A tyrosine on one helix of the target, set among acidic side chains and leucines, lies at the centre of the site considered here. The target is a rhodanese domain-containing protein from Psychroflexus, and the binder is a helical minibinder of 81 residues.

Target sequence: MEILKNKILKPFVNISIASFLLVSCNFGNSQIEIVTSDEMEYLILADSVQLIDVRSFEDFQNKHIKGAQSIVFDSDFEENIQLLDKTKPVAVYCRTGRRSKECSQILKDQGFTKIYELKGGLEKWEYQDLLIESNTDVEN

Starting binder: HEEGEEEREREERRREMRRARERMKELVEEGQERIREAIENGEDPDEVAEELMREVEGVGNPERYRSIIRFMNRELKEEAQ

In silico complex, binder last:
């Protein structure tokens, strides 16, 4: 039994299957987290995240959270997220939060290790002074 | 007559939101430094978070500040692991 410990560990590390499993376990606890508006405000202010808006570009131009990048959830999404730094956390939002779940899973599958989802999407965002809006006739 | 009370209320609310945001930015910058320092020195970061919560008690929406301080403390403790 003791002889097997040393010999088995060396070859299996080279075989890589065990290495993959160990790496997965070590990364597990906080890869995707749902956050509130307050928590997202912290992440933005701390400059802790790459903030992405996965809505259409037209919706982004009309109104988005300050500091967000437009990366539309479409057939090019997986390619376009490769421009992001995978060593830094990513925060994702859409209109209601529904599409963000799919986007978060794709980000995780593509090697992003920390991902935040905005609960309720832009629809529930509470901080008007952190919104960038196009020129709307707020004259309201 | 279109300006009136609604416009003044809207402007006042925007000013309050700007002040709250500036205070929040100061809280985040100072809080991160204090909590990281406590962790580095082997002190209790939860105690620092409680101090931060007391320092913001008089500010408009105290639950917002407490929520952010709790989240900040948790994130920084995870960062240190």
């Amino acid at each position: 039994m003791e002889i097997l410990k040393n010999k088995i560990l060396k070859p299996f590390v080279n075989i890589s299957i065990a290495s993959f499993l160990l790496v997965s376990c070590n990364f597990g606890n906080s890869q995707i987290e749902i956050v509130t508006s307050d928590e997202m405000e912290y992440l933005i202010l701390a400059d802790s995240v790459q903030l992405i808006d996965v809505r259409s570009f037209e919706d982004f131009q009309n109104k988005h959270i300050k500091g967000a990048q437009s990366i539309v959830f479409d057939s090019d999404f997986e390619e376009n997220i490769q421009l992001l730094d995978k060593t830094k956390p990513v925060a994702v939002y859409c209109r209601t939060g529904r599409r963000s779940k799919e986007c978060s899973q794709i980000l995780k599958d593509q090697g992003f290790t920390k991902i935040y989802e905005l609960k309720g999407g832009l629809e529930k965002w509470e901080y008007q002074d952190l919104l960038i809006e196009s020129n709307t006739d707020v004259e309201n | 007559h279109e300006e009136g009370e609604e416009e003044r209320e809207r402007e006042e609310r925007r000013r309050e939101m700007r002040r709250a945001r500036e205070r929040m930015k100061e809280l985040v910058e100072e809080g991160q430094e204090r909590i990281r320092e406590a962790i580095e020195n082997g002190e209790d970061p939860d105690e620092v978070a409680e101090e931060l919560m007391r320092e913001v008690e008089g500010v408009g929406n105290p639950e917002r500040y407490r929520s952010i301080i709790r989240f900040m403390n948790r994130e920084l403790k995870e960062e240190a692991q």

All structures are computed, and each change in binding reflects how a structure prediction model rates the interface, not a measurement.

At the start, the binder's V28, Q32, I68, F71 and M72 surround that tyrosine, target Y42. On the binder's first helix, M17 and R21 reach the target loop around D129. On its third, R64 and R74 form salt bridges with target E41 and E33.

The first candidate combines A20→V and V59→G, and is predicted to outperform the starting design. On the first helix, A20 has no lasting target contact, whereas the larger valine grazes target D129. Loop position 59 stays off the target with either residue. Neither change is tested alone, and both are carried forward.

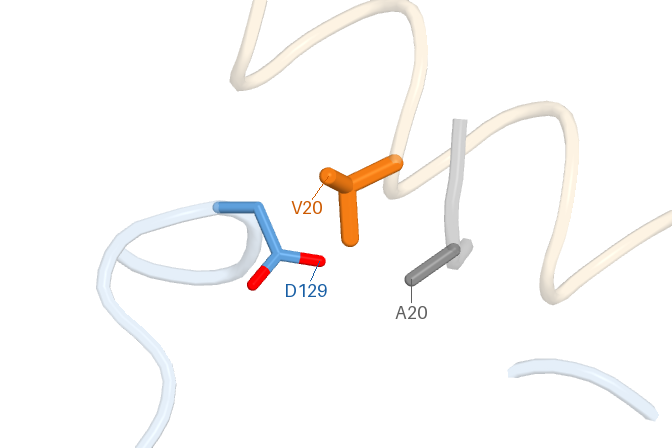
A20→V beside target D129, with the old side chain in gray, the new one in orange and target residues in blue. These views use one predicted model apiece and draw its polar contacts as dashes; some don't hold up in repeat predictions, and the text doesn't count them.

As a variant of the running best, M17→N is a stronger predicted binder. The methionine, on the first helix, lies against target Q128 and D129, and the asparagine retains only D129. A short polar side chain may suit this polar loop better, although the contacts alone do not explain the gain. N17 is kept.

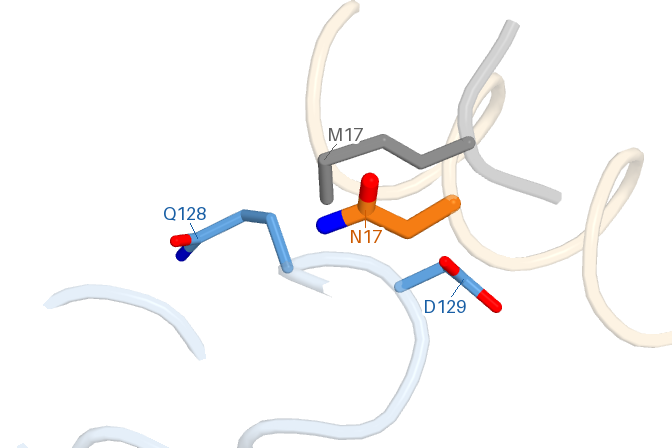
M17→N with target Q128 and D129.

With Q32→E and Y65→K, computed binding comes out stronger than for the running best. The glutamate preserves the glutamine's hydrogen bond to target Y42 and also packs against that residue; a carboxylate is a good acceptor for a tyrosine hydroxyl. Position 65, on the third helix, makes no regular contact before or after, though an indirect contribution is possible. Both changes join the running best.

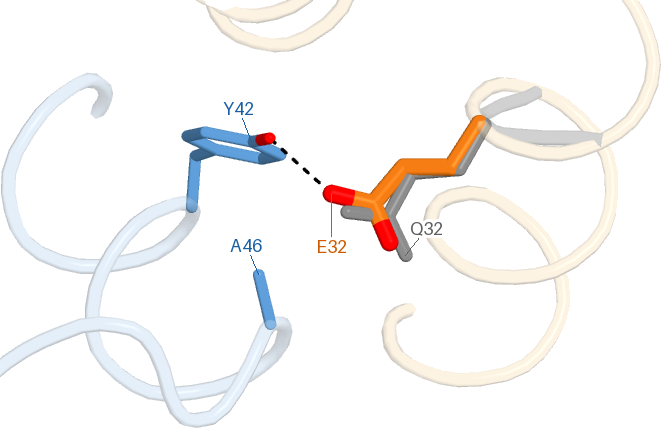
Q32→E with target Y42 and A46.

If R8→Q and R21→H are introduced, the target is expected to find the binder an essentially unchanged partner. Position 8 is away from the interface. R21 rests on target K66, D129 and L130 and hydrogen-bonds to the D129 backbone, but places its positive charge near that of K66. Histidine only brushes these residues and L45, and binder K25 loses its hydrogen bond to the L45 backbone. Relief of repulsion may offset the losses. The running best stands.

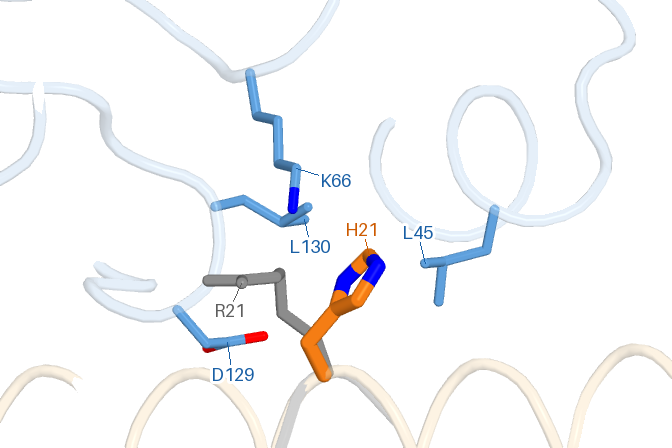
R21→H among target L45, K66, D129 and L130.

With R21→H and E63→A, predicted affinity stays about where it was. Here the histidine packs only against target K66, and position 63 on the third helix engages the target in neither form. The arginine's hydrogen bond again appears dispensable, and the pair is not adopted.

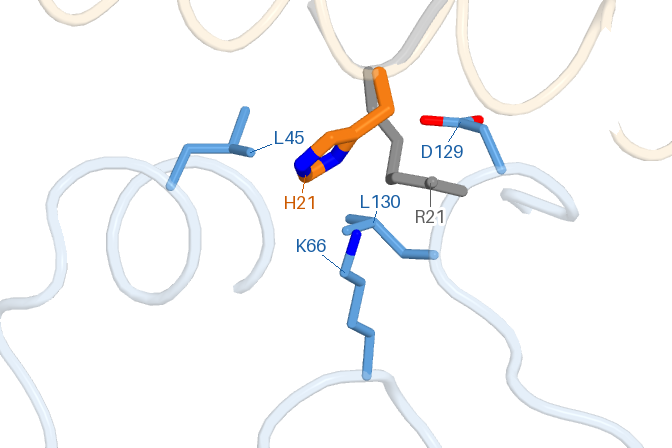
R21→H near target L45, K66, D129 and L130.

Versus the running best, the variant with K25→E and M72→F is probably a far weaker binder. No reliable bound arrangement emerges. In the running best, K25 lies on target L45 and hydrogen-bonds to its backbone, while M72 rests on Y42. Glutamate cannot donate that bond and adds charge near an acidic surface, and a rigid phenyl ring may crowd Y42. Either could be responsible.

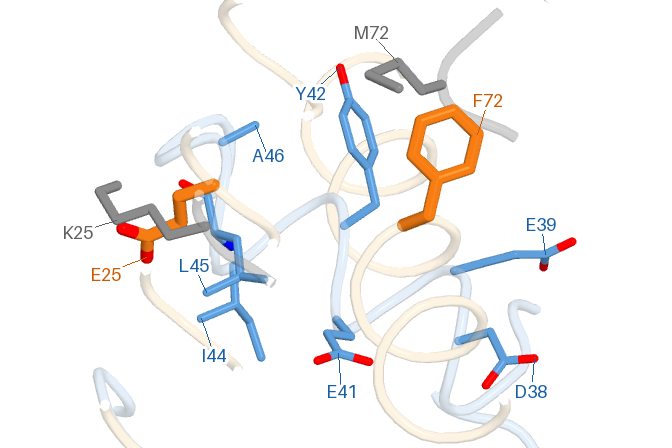
M72→F and K25→E, superimposed on the earlier pose, near target E41, Y42, L45 and A46.

The combination of R21→Y and E75→D is predicted to roughly match the running best. The tyrosine packs against target L45, K66 and L130, exchanging the D129 hydrogen bond for nonpolar contact. On the third helix, the shorter aspartate still touches Y42 but loses the glutamate's hydrogen bond to Y116, along with its unfavourable closeness to E33. Gains and losses may cancel, and neither change is retained.

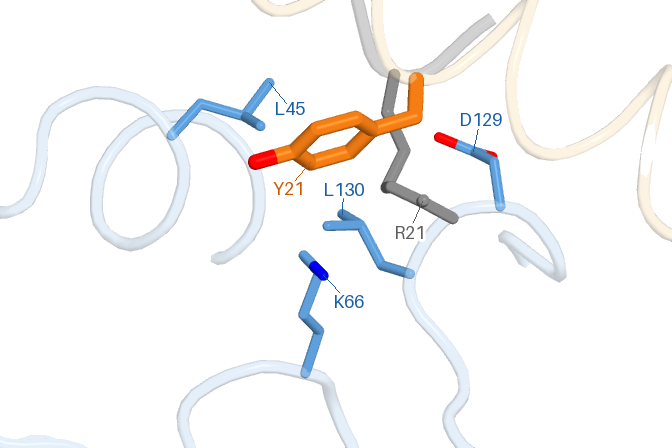
R21→Y with target L45, K66, D129 and L130.

As a variant of the running best, K25→L with R64→M is a much weaker predicted binder. The model cannot place it with confidence. Leucine cannot make the lysine's hydrogen bond to target L45, and methionine cannot make the arginine's salt bridges to E41 and D129. Removing two positive charges that face an acidic target is a plausible cause, though their shares are unknown.

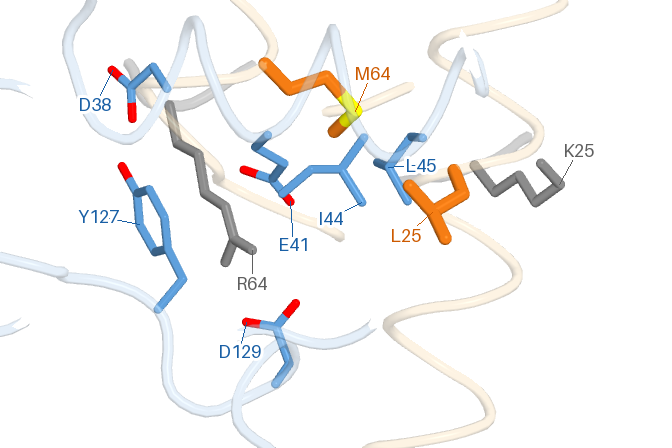
R64→M and K25→L, overlaid on the earlier pose, with target E41, L45, Y127 and D129.

With R21→F and R64→Q, modelled binding comes out about equal to the running best. Like tyrosine, phenylalanine settles against target L45, K66 and L130. Q64 gives up the salt bridges, but hydrogen-bonds to E41 and packs against D38 and Y127, so a neutral polar residue can serve in this setting. The running best is unchanged.

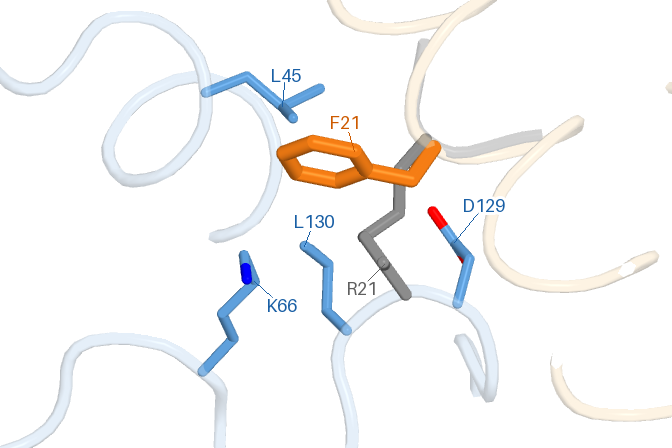
R21→F with target L45, K66, D129 and L130.

If N61→F and L76→A are built in, the target is predicted to find the binder a looser partner. Loop position 61 stays clear of the target, and alanine at 76 forfeits the leucine's light touch on Y42. Binder M24 gains packing on E41, but I68 loses D38 and E75 no longer packs on Y116, which suggests a small readjustment of the third helix.

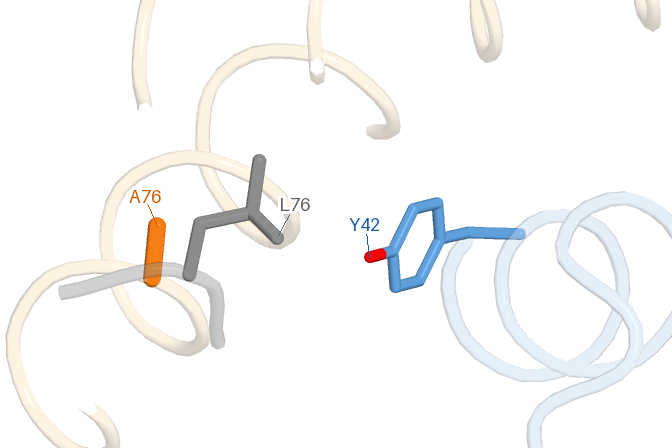
L76→A beside target Y42.

With M24→K, predicted affinity falls. The methionine, on the first helix, only skims target E41 and L45, whereas lysine packs on both and forms salt bridges with E41 and D129. However, binder R64 loses its bridge to D129, and binder S67 its hydrogen bond and packing with D38. The lysine seems to compete for acids already in use, so its new contacts come at the expense of existing ones.

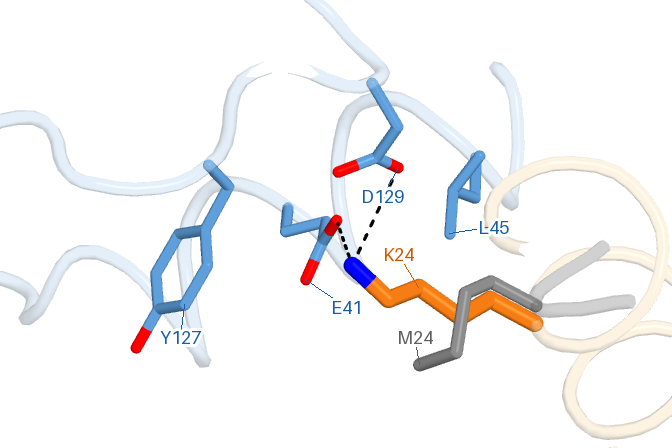
M24→K among target E41, L45, Y127 and D129.

Versus the running best, the variant with R14→Q and F71→I is probably much the weaker binder. It has no dependable docked structure. R14 makes only glancing contact with target T136, while F71 spreads across V35, E39, Y42 and L43. The smaller, branched isoleucine is unlikely to cover this largely nonpolar patch, making it the likelier cause, though it is not tested alone.

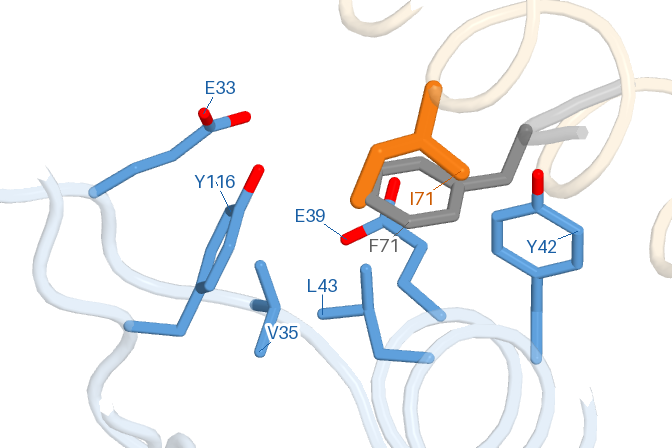
F71→I with target V35, E39, Y42 and L43.

Together, N61→W and I68→V are predicted to underperform the running best by a wide margin. W61 finds no lasting contact. I68 packs against target D38, E41 and Y42, but valine, one carbon shorter, reaches only D38. Binder N17 and V20 leave D129, and R64 picks up salt bridges with D38 and E126. Lost packing at the centre may let the interface slip, although the bulky tryptophan could also contribute.

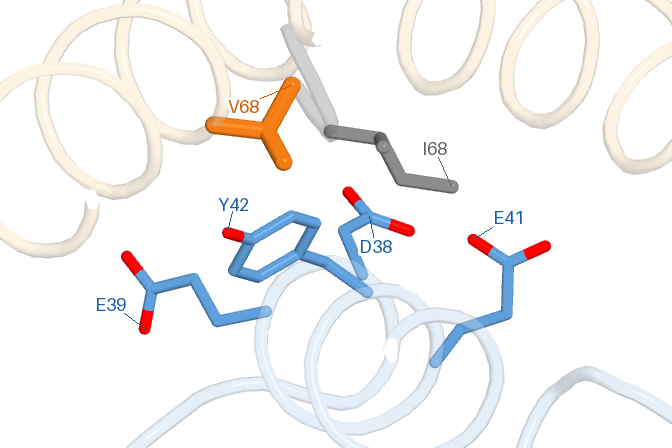
I68→V with target D38, E39, E41 and Y42.

As a variant of the running best, R64→Q alone is a far weaker predicted binder. The salt bridges to target E41 and D129 give way to a hydrogen bond with Y127, the binder shifts, and its V20 and R21 lose contact with D129 and K66 respectively. The same glutamine is tolerated alongside F21, which suggests that the aromatic packing there compensates for an anchor otherwise supplied by R64.

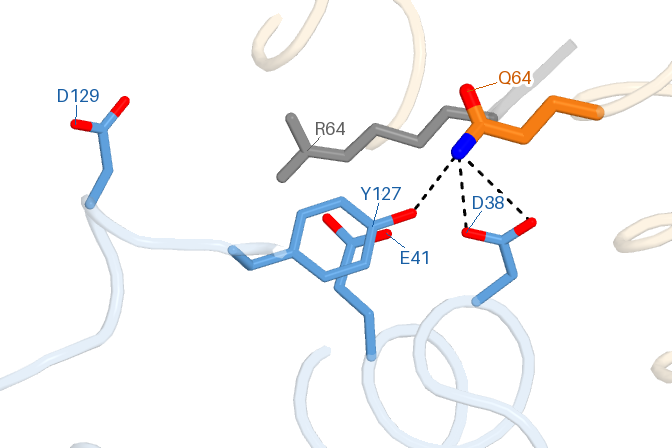
R64→Q with target D38, E41, Y127 and D129.

With M24→Q and E32→D, computed binding comes out far weaker than for the running best. Q24 lightly touches target E41 and Y127, no longer L45. D32 keeps the hydrogen bond to Y42 but loses the packing. The binder moves, its N17 and V20 leave D129, and new salt bridges from R21 and R64 do not make up the difference. The shorter acid may draw the helix out of position, but the polar residue at 24 could also be at fault.

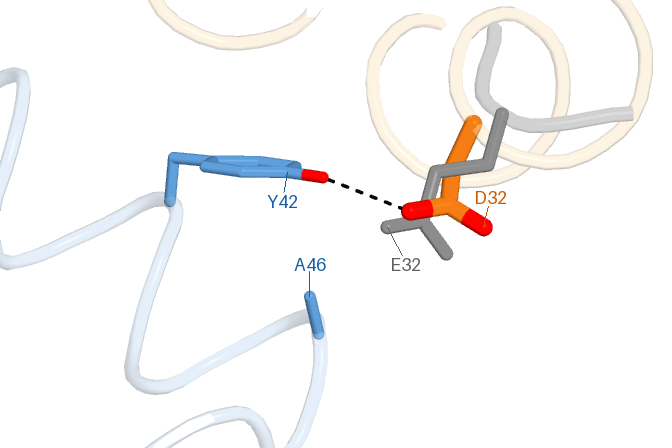
E32→D with target Y42 and A46.

If R21→H and R74→E are introduced, the target is expected to find the binder much the same partner. Histidine again makes only faint contacts around target K66 and L130. Reversing the charge at 74 removes the salt bridge with E33 and puts nothing in its place, so this peripheral pairing appears to contribute little. The running best is retained.

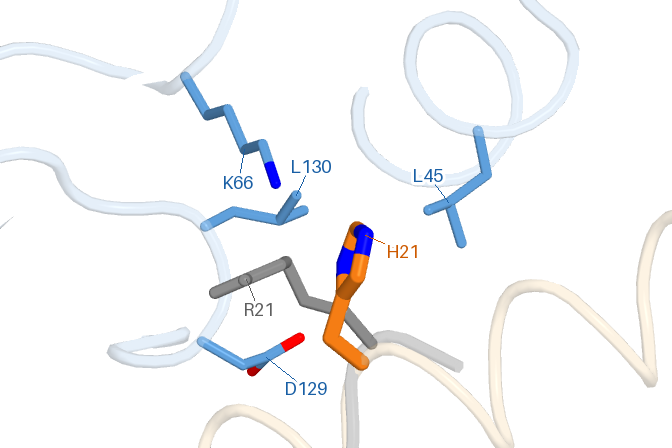
R21→H beside target L45, K66, D129 and L130.

With M24→V and L76→R, predicted affinity falls sharply. No trustworthy complex is obtained. Both original residues touch the target only lightly, M24 at E41 and L45 and L76 at Y42, so direct contacts do not explain so large a loss. Valine's low helix propensity, or a charge replacing leucine, may disturb the binder's own structure.

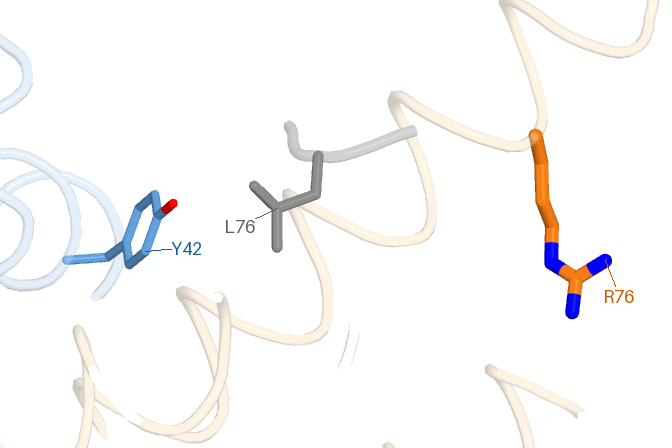
L76→R, placed on the earlier pose, beside target Y42.

The best design overall is therefore the third candidate, carrying M17→N, A20→V, Q32→E, V59→G and Y65→K. Its interface is modelled with confidence, and it is predicted to bind far better than the starting design.

Final binder: HEEGEEEREREERRRENRRVRERMKELVEEGEERIREAIENGEDPDEVAEELMREVEGGGNPERKRSIIRFMNRELKEEAQ

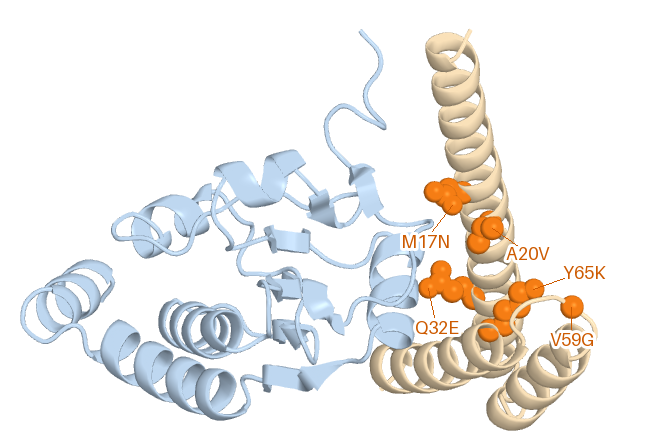
The final complex, with the target in pale blue, the binder in pale orange and side chains that differ from the start as orange spheres.

For this target, the predictions favour a nonpolar cluster around Y42, formed by binder V28, I68, F71 and M72, with a glutamate at 32 long enough both to hydrogen-bond and to pack. They favour arginine at 64 for target E41 and D129, lysine at 25 for the L45 backbone, and the compact N17 and V20 beside D129. Position 21 accepts histidine or a larger aromatic ring, and the charge at 74 seems negotiable. Best avoided are shorter side chains at 32, 68, 71 and 76, loss of K25, removal of R64 without compensating packing, and replacement of M24, particularly by a competing positive charge. Of these cautions, only those on R64 and on lysine at 24 rest on single changes; the others are inferred from pairs.